# A nanobody against a DUF6455 domain from Paracoccaceae

The target, a DUF6455 domain-containing protein from Paracoccaceae: MFEWIRRLARQDHDLATISALGERDLSDMGVSREQALNLAAMPRAIPARVQAMGRVFDLDADALQRDRAQWVNMVETCAECPHTLECRSFLSLGDFARPGAAGFCPNSAAFRGQTAAA

The starting nanobody, a VHH of 126 residues: QVQLQESGGGLVQAGGSLRLSCAASGGSLSLYPLAWFRQAPGKAREFAAGIGVNGGTTDYEDSVKGRFTISRDNAKNTMYLQMNSLKPEDTAVYYCAARYFFLGGELSEEEGYQYWGKGTQVTVSS

Co-folded model of the target and the binder:
């Protein structure tokens, strides 16, 4: 309850800041204003989870964010993912988490595409 | 596009203080997590200090904790590093860096930073 209220208050602050950004700032980040608002409202655990899954496919943060549009899509997909419990269990395997077992992940095709292009 | 420029470096005696500034042009820093990295001669660049959006989170490399203070002033589009009790091992080129707010990872992870300044030399004499 209180954490939900705290998150809502922080979201309102971030919304005001993002609403004040110029179009040049948004273009430099590679996102629309609507995308920036959505990303600012997300828990920070979601981008971290995308990066943790990317490491399973041997992708570091630089590789994952190289295509900004794809990075944003992966983060938004992960934010709405119904498999969060399975994902946490899978990632807890550490070095034993293999790409071949990541079929539950709606981003698995995107990760494989980035690995093949490298 | 954001461009970063460091200033405030120079020569100082051990035990002295310096304040580094990192000013941005071409865009606002207000939603960027920011950091200072440093590179001593012949060494890899290393994290010194980082600060989150709105200044709510800070992180420091152990050797500078308690002596260095990172801060930001979004109204002036500037980040600062106050360096006190300087030691000869603090001699390095200091770089400011900015990362996108929507990336995961630690403030200390160099690979997450998109924009870098040219660096400012800090030399601490014994």
């Amino acid at each position: 309850m209180f954490e939900w209220i705290r998150r809502l208050a922080r979201q309102d602050h971030d919304l005001a800041t993002i609403s004040a950004l110029g179009e040049r700032d948004l273009s430099d980040m590679g996102v629309s204003r609507e995308q920036a608002l959505n990303l600012a409202a997300m828990p920070r655990a979601i981008p971290a989870r995308v990066q943790a899954m990317g490491r399973v496919f041997d992708l570091d943060a630089d590789a994952l964010q190289r295509d900004r549009a794809q990075w944003v899509n992966m983060v938004e997909t992960c934010a709405e993912c119904p498999h969060t419990l399975e994902c946490r269990s899978f990632l807890s395997l550490g070095d034993f988490a293999r790409p071949g077992a990541a079929g539950f992940c709606p981003n698995s095709a995107a990760f494989r595409g980035q690995t093949a292009a490298a | 596009q954001v461009q970063l420029q460091e200033s405030g470096g120079g020569l100082v005696q051990a035990g002295g203080s310096l304040r580094l500034s990192c000013a941005a042009s071409g865009g606002s820093l207000s939603l960027y997590p920011l950091a200072w990295f440093r590179q001593a001669p012949g060494k890899a660049r290393e994290f010194a200090a980082g600060i989150g959006v709105n200044g709510g989170t800070t992180d420091y490399e152990d050797s500078v904790k308690g002596r260095f203070t990172i801060s930001r002033d979004n109204a002036k589009n500037t980040m600062y590093l106050q360096m006190n009790s300087l030691k000869p091992e603090d001699t390095a080129v200091y770089y400011c860096a900015a990362r996108y707010f929507f990336l995961g990872g630690e403030l200390s992870e160099e690979e997450g930073y998109q924009y870098w300044g040219k660096g400012t030399q800090v030399t601490v004499s014994s």

The site is mostly helical. Target residues I18, M29, V31, A36, L39, A40 and W71 provide a hydrophobic patch, bordered by polar and charged side chains such as H13, D25, D28, Q51, Q65 and R68. The nanobody lays Y100, F101, F102 and L103 of CDR3 across this surface, while CDR1 lies against target T17, I18 and M29, and CDR2 reaches target H13. Numbering is sequential along each chain, with no antibody scheme applied.

All structures and effects on binding here are a prediction model's best estimates, not measurements. Each variant carries one or two swaps in the nanobody and is compared with the parent sequence, the best design up to that point.

## CDR3 and CDR1 around the hydrophobic patch

With F102L in CDR3, predicted binding is weaker. In the parent, the phenylalanine ring sits among target V31, L39, R68 and W71, whereas the leucine variant cannot be placed on the target with confidence. Leucine is still hydrophobic, but it is smaller and has no flat face to offer a tryptophan or an arginine, so it probably fills this space less well.

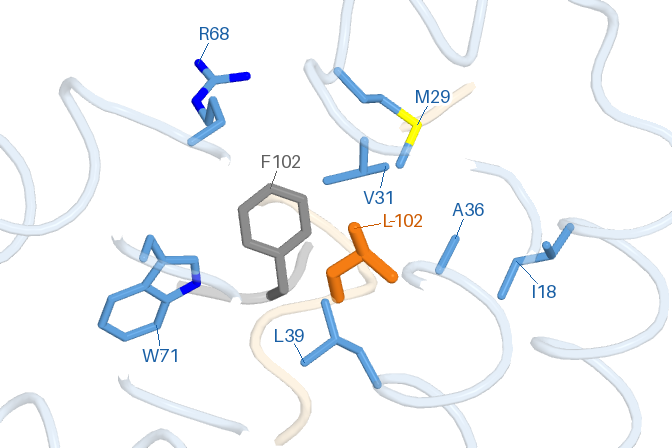
F102L near target V31, L39, R68 and W71, with the old side chain in gray, the new one in orange and target residues in blue. These views use one predicted model apiece and draw its polar contacts as dashes; some don't hold up in repeat predictions, and the text doesn't count them.

The CDR1 pair L31F+Y32L is expected to reduce affinity. Nanobody L31 rests on target T17 and I18, and its neighbor Y32 covers target M29. The pair effectively moves the aromatic ring one position along the loop, and the resulting complex is too uncertain to read. Methionine packs well against aromatic rings, so losing the tyrosine may matter, but the two swaps cannot be separated here.

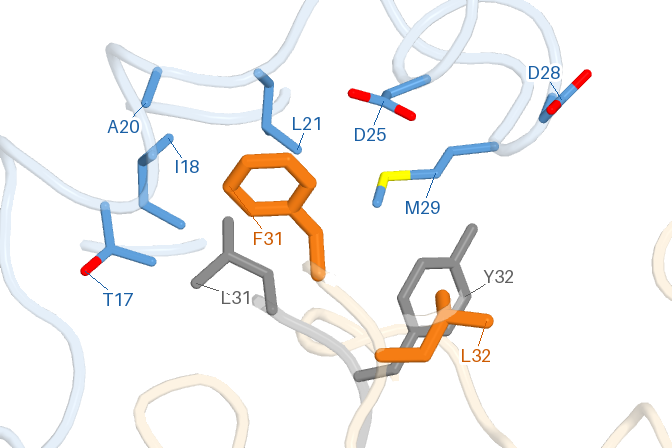
L31F+Y32L beside target T17, I18 and M29.

For L31F+Y32H, the predicted effect is also negative. Histidine keeps a ring at the position facing target M29, though a smaller and more polar one, and again no reliable binding mode emerges. Both CDR1 pairs add F31 and remove Y32, so either change could be responsible.

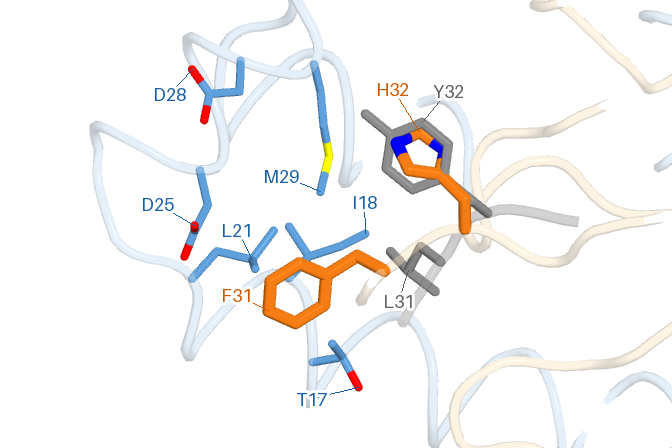
L31F+Y32H with target T17, I18, L21 and M29.

G27A, earlier in CDR1, is predicted to diminish binding. The glycine only grazes target D25, and the alanine variant has no dependable pose, so the contacts do not explain the result. The loop may need a backbone conformation that glycine adopts more easily.

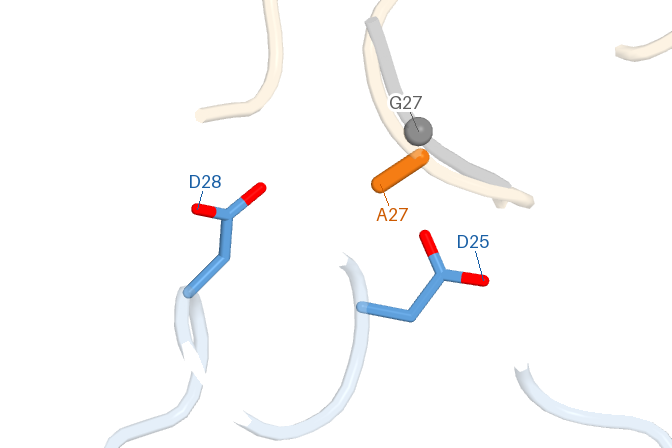
G27A, overlaid on the parent's pose, near target D25 and D28.

Back in CDR3, Y100D+L103A gives weaker predicted binding. Nanobody Y100 hydrogen-bonds to the backbone of target D28 and lies against M29 and R68, while nanobody L103 leans on target Q65 and W71. The variant's placement is uncertain, but both new side chains are much shorter and presumably leave those surfaces uncovered. The aspartate would also bring a negative charge toward target D28.

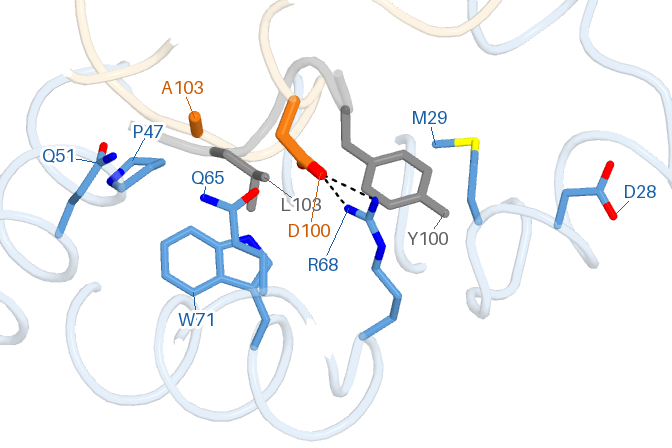
Y100D+L103A among target D28, M29, Q65, R68 and W71.

Y100K+Y115F is likewise expected to lower affinity. Lysine replaces the ring against target M29 and R68 with a flexible, positively charged chain, an awkward neighbor for arginine. Nanobody Y115 only brushes target D28, and phenylalanine simply removes its hydroxyl. That makes position 100 the likelier cause, though there is neither a trustworthy pose nor a single swap to confirm it.

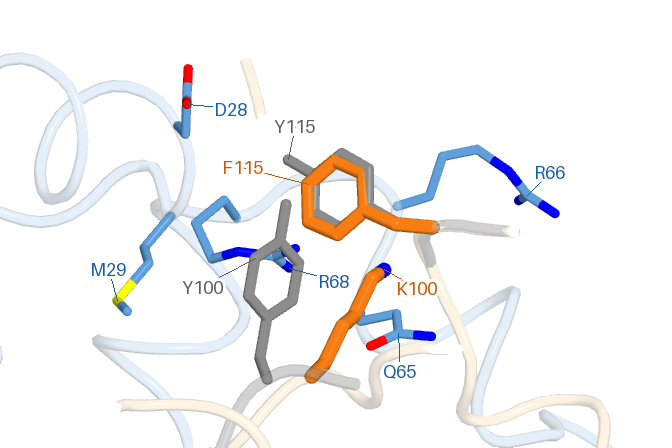
Y100K+Y115F, overlaid on the parent's pose, with target D28, M29, Q65 and R68.

L31R in CDR1 has a negative predicted effect. The leucine's contacts with target T17 and I18 give way to a complex that cannot be modelled convincingly. A charged guanidinium is costly to bury against such a surface, which suggests that this position prefers a nonpolar side chain.

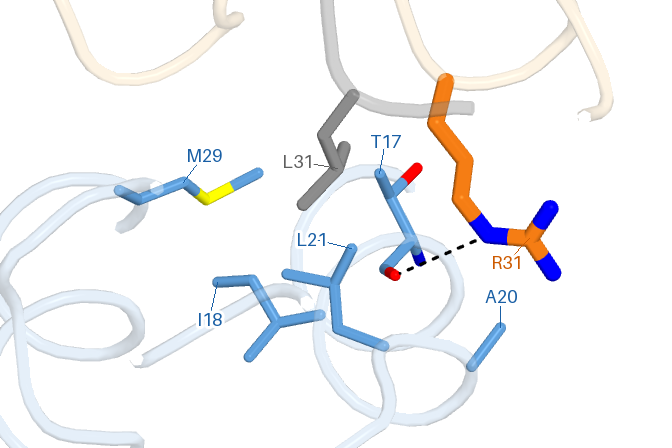
L31R facing target T17, I18, A20 and L21.

## The tip of CDR3

F102W is predicted to boost binding. The indole keeps the phenylalanine's contacts with target V31, L39, R68 and W71 and extends to M29. Nearby nanobody residues gain contacts too: Y100 hydrogen-bonds to target R68, L103 meets target Q51, and E111 hydrogen-bonds to the backbone of target A61. Taken with the leucine result, this suggests a roomy pocket in which a larger ring helps seat the whole loop. W102 becomes part of the parent sequence.

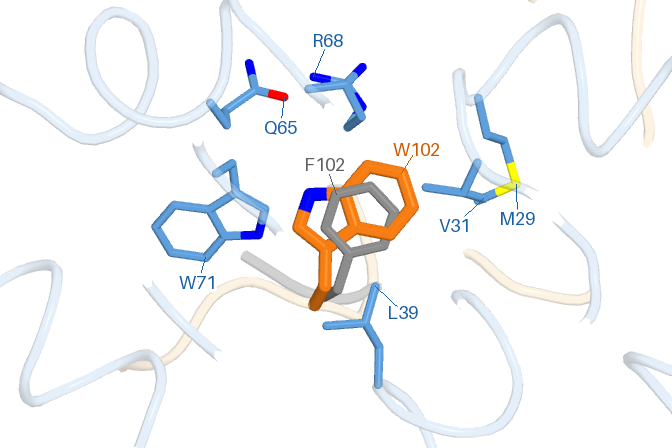
F102W among target M29, V31, L39, R68 and W71.

On this new parent, Y100F makes predicted binding much weaker. The tyrosine now lies against target M29, Q65 and R68 and makes the hydrogen bond to R68, while the phenylalanine variant finds no convincing orientation. The only chemical difference is the hydroxyl, so the ring alone appears insufficient, and that hydrogen bond is the likely reason.

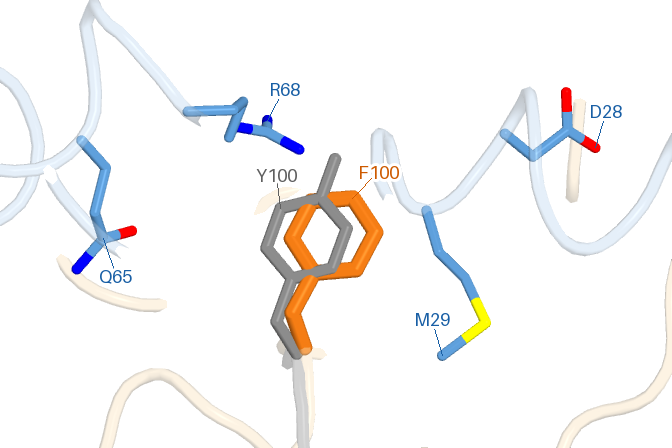
Y100F next to target D28, M29, Q65 and R68.

Y100R+W102Y is expected to reduce affinity sharply. Arginine removes the tyrosine's ring and hydroxyl and puts a like charge beside target R68. At position 102, tyrosine offers less surface than tryptophan and carries a polar group toward target V31 and L39. Either could be damaging, and the modelled complex is too uncertain to show what happens.

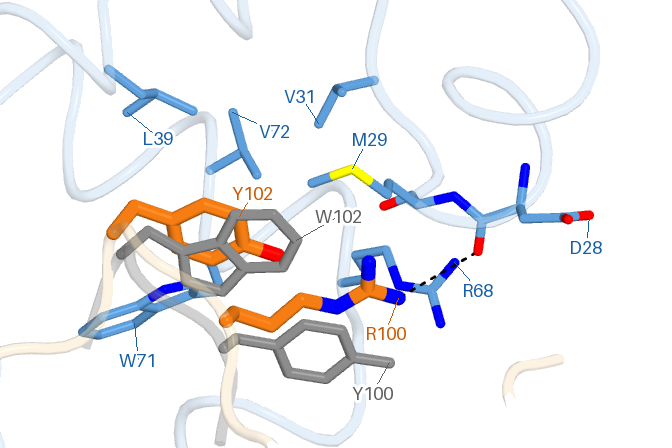
Y100R+W102Y with target M29, V31, L39, R68 and W71.

The predicted effect of Y100W is strongly negative. Tryptophan could in principle cover target M29 and R68, yet the variant has no well-defined pose. It is wider than tyrosine, and its NH can donate a hydrogen bond but cannot accept one from arginine. Every replacement tried here is consistent with a need for both tyrosine's shape and its hydroxyl.

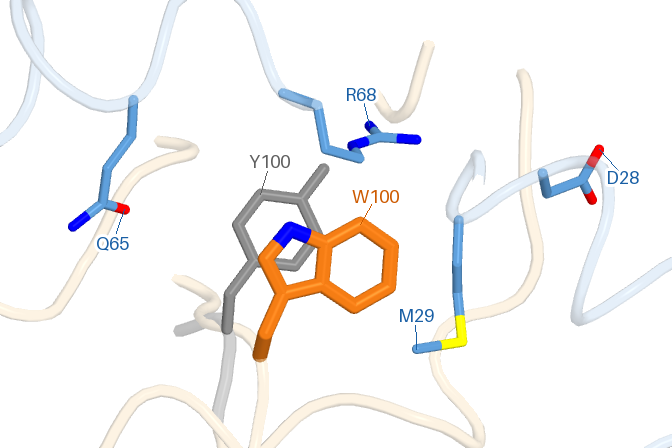
Y100W beside target M29, Q65 and R68.

G104N is predicted to diminish binding greatly. The glycine hydrogen-bonds through its backbone to target Q51, and with asparagine the nanobody's position becomes unclear. Since any residue has a backbone, the trouble is probably steric or conformational: the loop may run too close to the target helix to admit a side chain.

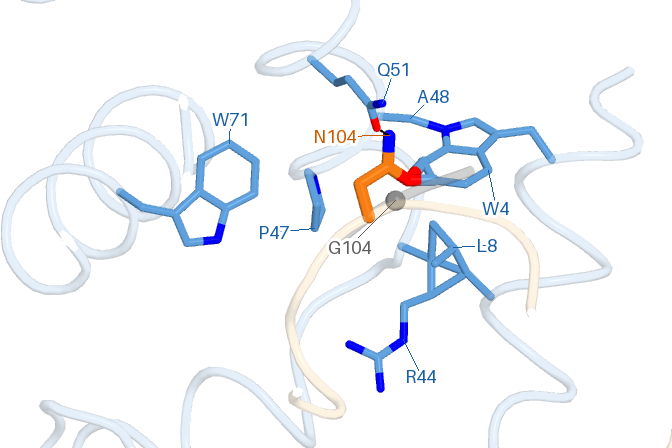
G104N near target R44, P47, A48 and Q51.

## The rim: the H13–L21 stretch and D62

L31F+N54G, spanning CDR1 and CDR2, is expected to enhance affinity. By now, nanobody L31 touches target T17, I18, L21 and M29. Phenylalanine keeps T17, I18 and L21, gives up M29 and reaches A20 and D25, a broad footprint that suits a flat ring. Nanobody N54 had rested on target H13, whereas glycine only skims H13 and T17, and the adjacent nanobody V53 now settles against T17. Elsewhere, nanobody E111 loses its packing on target A61, and nanobody R99 comes close to the like-charged target R44.

Neither swap is tested alone, so the credit stays with the pair, and both are carried forward. Phenylalanine is evidently acceptable at 31 in this setting, which casts suspicion on the loss of Y32 in the earlier CDR1 pairs, although the parent has changed since then.

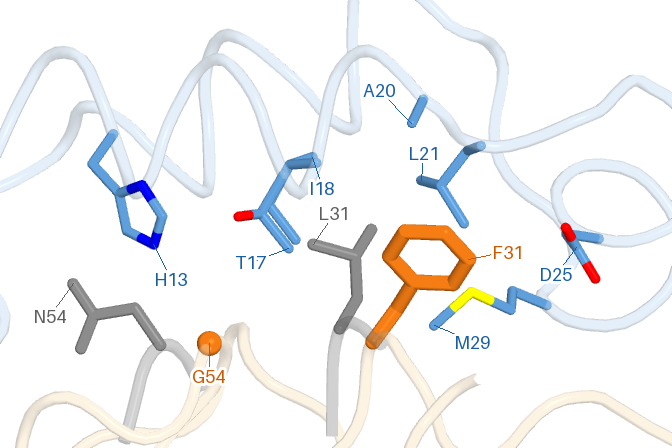
L31F+N54G along target H13, T17, I18, A20, L21 and D25.

With S30Q+Q114K, predicted binding is stronger. In CDR1, glutamine at 30 makes the same marginal contact with target T17 as serine did. In CDR3, Q114 only grazed target D62 and Q65, but lysine forms a salt bridge with D62. The unfavorable approach of nanobody R99 to target R44 also disappears. Charge complementarity is the more plausible explanation, though the lysine's contribution is not isolated. Both swaps join the parent sequence.

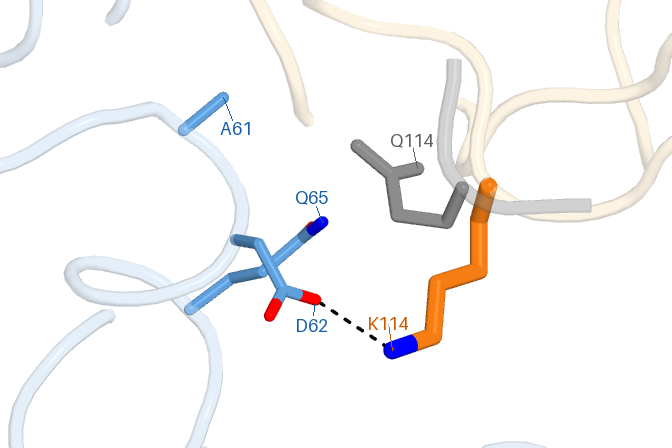
Q114K, from the S30Q+Q114K variant, near target A61, D62 and Q65.

G54A in CDR2 leaves predicted binding about the same. In the current parent, the glycine backbone hydrogen-bonds to target D14, while alanine makes only light contact with D14 and T17. A methyl group seems tolerable here, and that hydrogen bond does not appear decisive. The parent keeps its glycine.

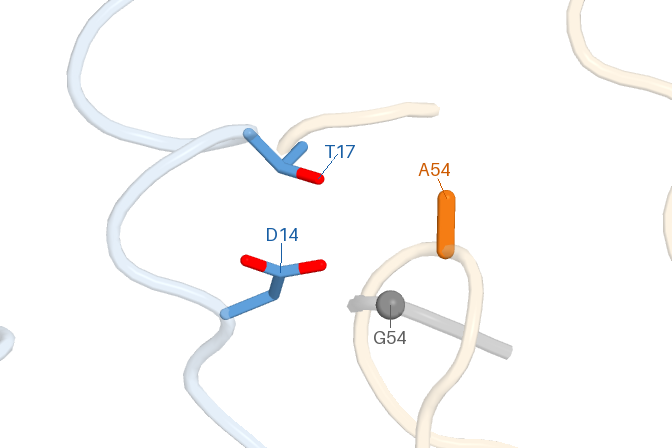
G54A beside target D14 and T17.

At the next position, G55N has a positive predicted effect. The glycine has no consistent contact with the target, and asparagine merely brushes target H13. The clearer change is at nanobody V53, whose backbone gains a hydrogen bond to H13. Asparagine is comfortable in turns, so it may act indirectly by shaping CDR2. This swap is kept.

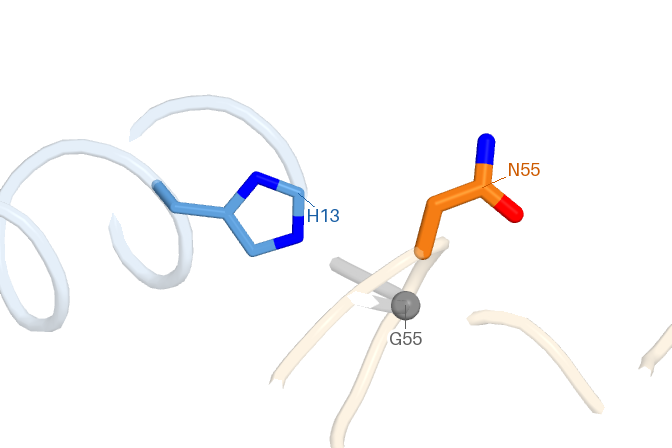
G55N next to target H13.

## The assembled interface

The best design overall carries S30Q+L31F+N54G+G55N+F102W+Q114K. Its predicted binding is much stronger than that of the starting nanobody, and its interface is modelled with confidence.

Its sequence: QVQLQESGGGLVQAGGSLRLSCAASGGSLQFYPLAWFRQAPGKAREFAAGIGVGNGTTDYEDSVKGRFTISRDNAKNTMYLQMNSLKPEDTAVYYCAARYFWLGGELSEEEGYKYWGKGTQVTVSS

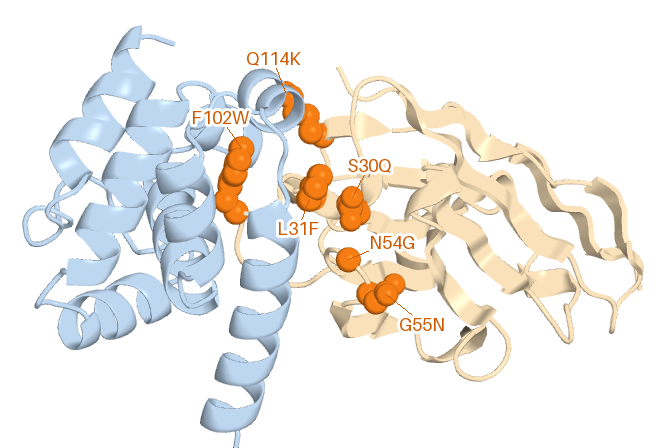
The whole final complex, with the target in pale blue, the nanobody in pale orange and the side chains that differ from the start as orange spheres.

## What this target wants from a binder

The predictions favor an aromatic CDR3 tip over the hydrophobic patch. Position 100 does best with tyrosine, which covers target M29 and hydrogen-bonds to R68. Position 102 does best with tryptophan, which fills the space among target M29, V31, L39, R68 and W71 and, in the final model, hydrogen-bonds to Q65. Nanobody F101, never varied, covers target I18, M29, A36, L39 and A40. Nanobody L103 lies against target Q51, A61, Q65 and W71, and the backbones of both F101 and L103 hydrogen-bond to target R44. Glycine is preferred at 104, beside target Q51.

In CDR1, the favored arrangement is a large nonpolar side chain at 31 along target T17 to L21, with Y32 on target M29 and nanobody S28 hydrogen-bonding to target D25. In CDR2, glycine and alanine serve about equally at 54, and asparagine is preferred over glycine at 55, with nanobody V53 lying against target H13, D14 and T17. Charges fit best at the rim, where nanobody K114 pairs with target D62 and nanobody E111 with target R55.

The predictions argue against replacing Y100, even with another aromatic residue, and against shrinking the side chain at 102, putting arginine at 31, or adding side chains at G27 and G104. Replacing Y32 or trimming L103 also looks unwise, though that evidence comes only from paired swaps.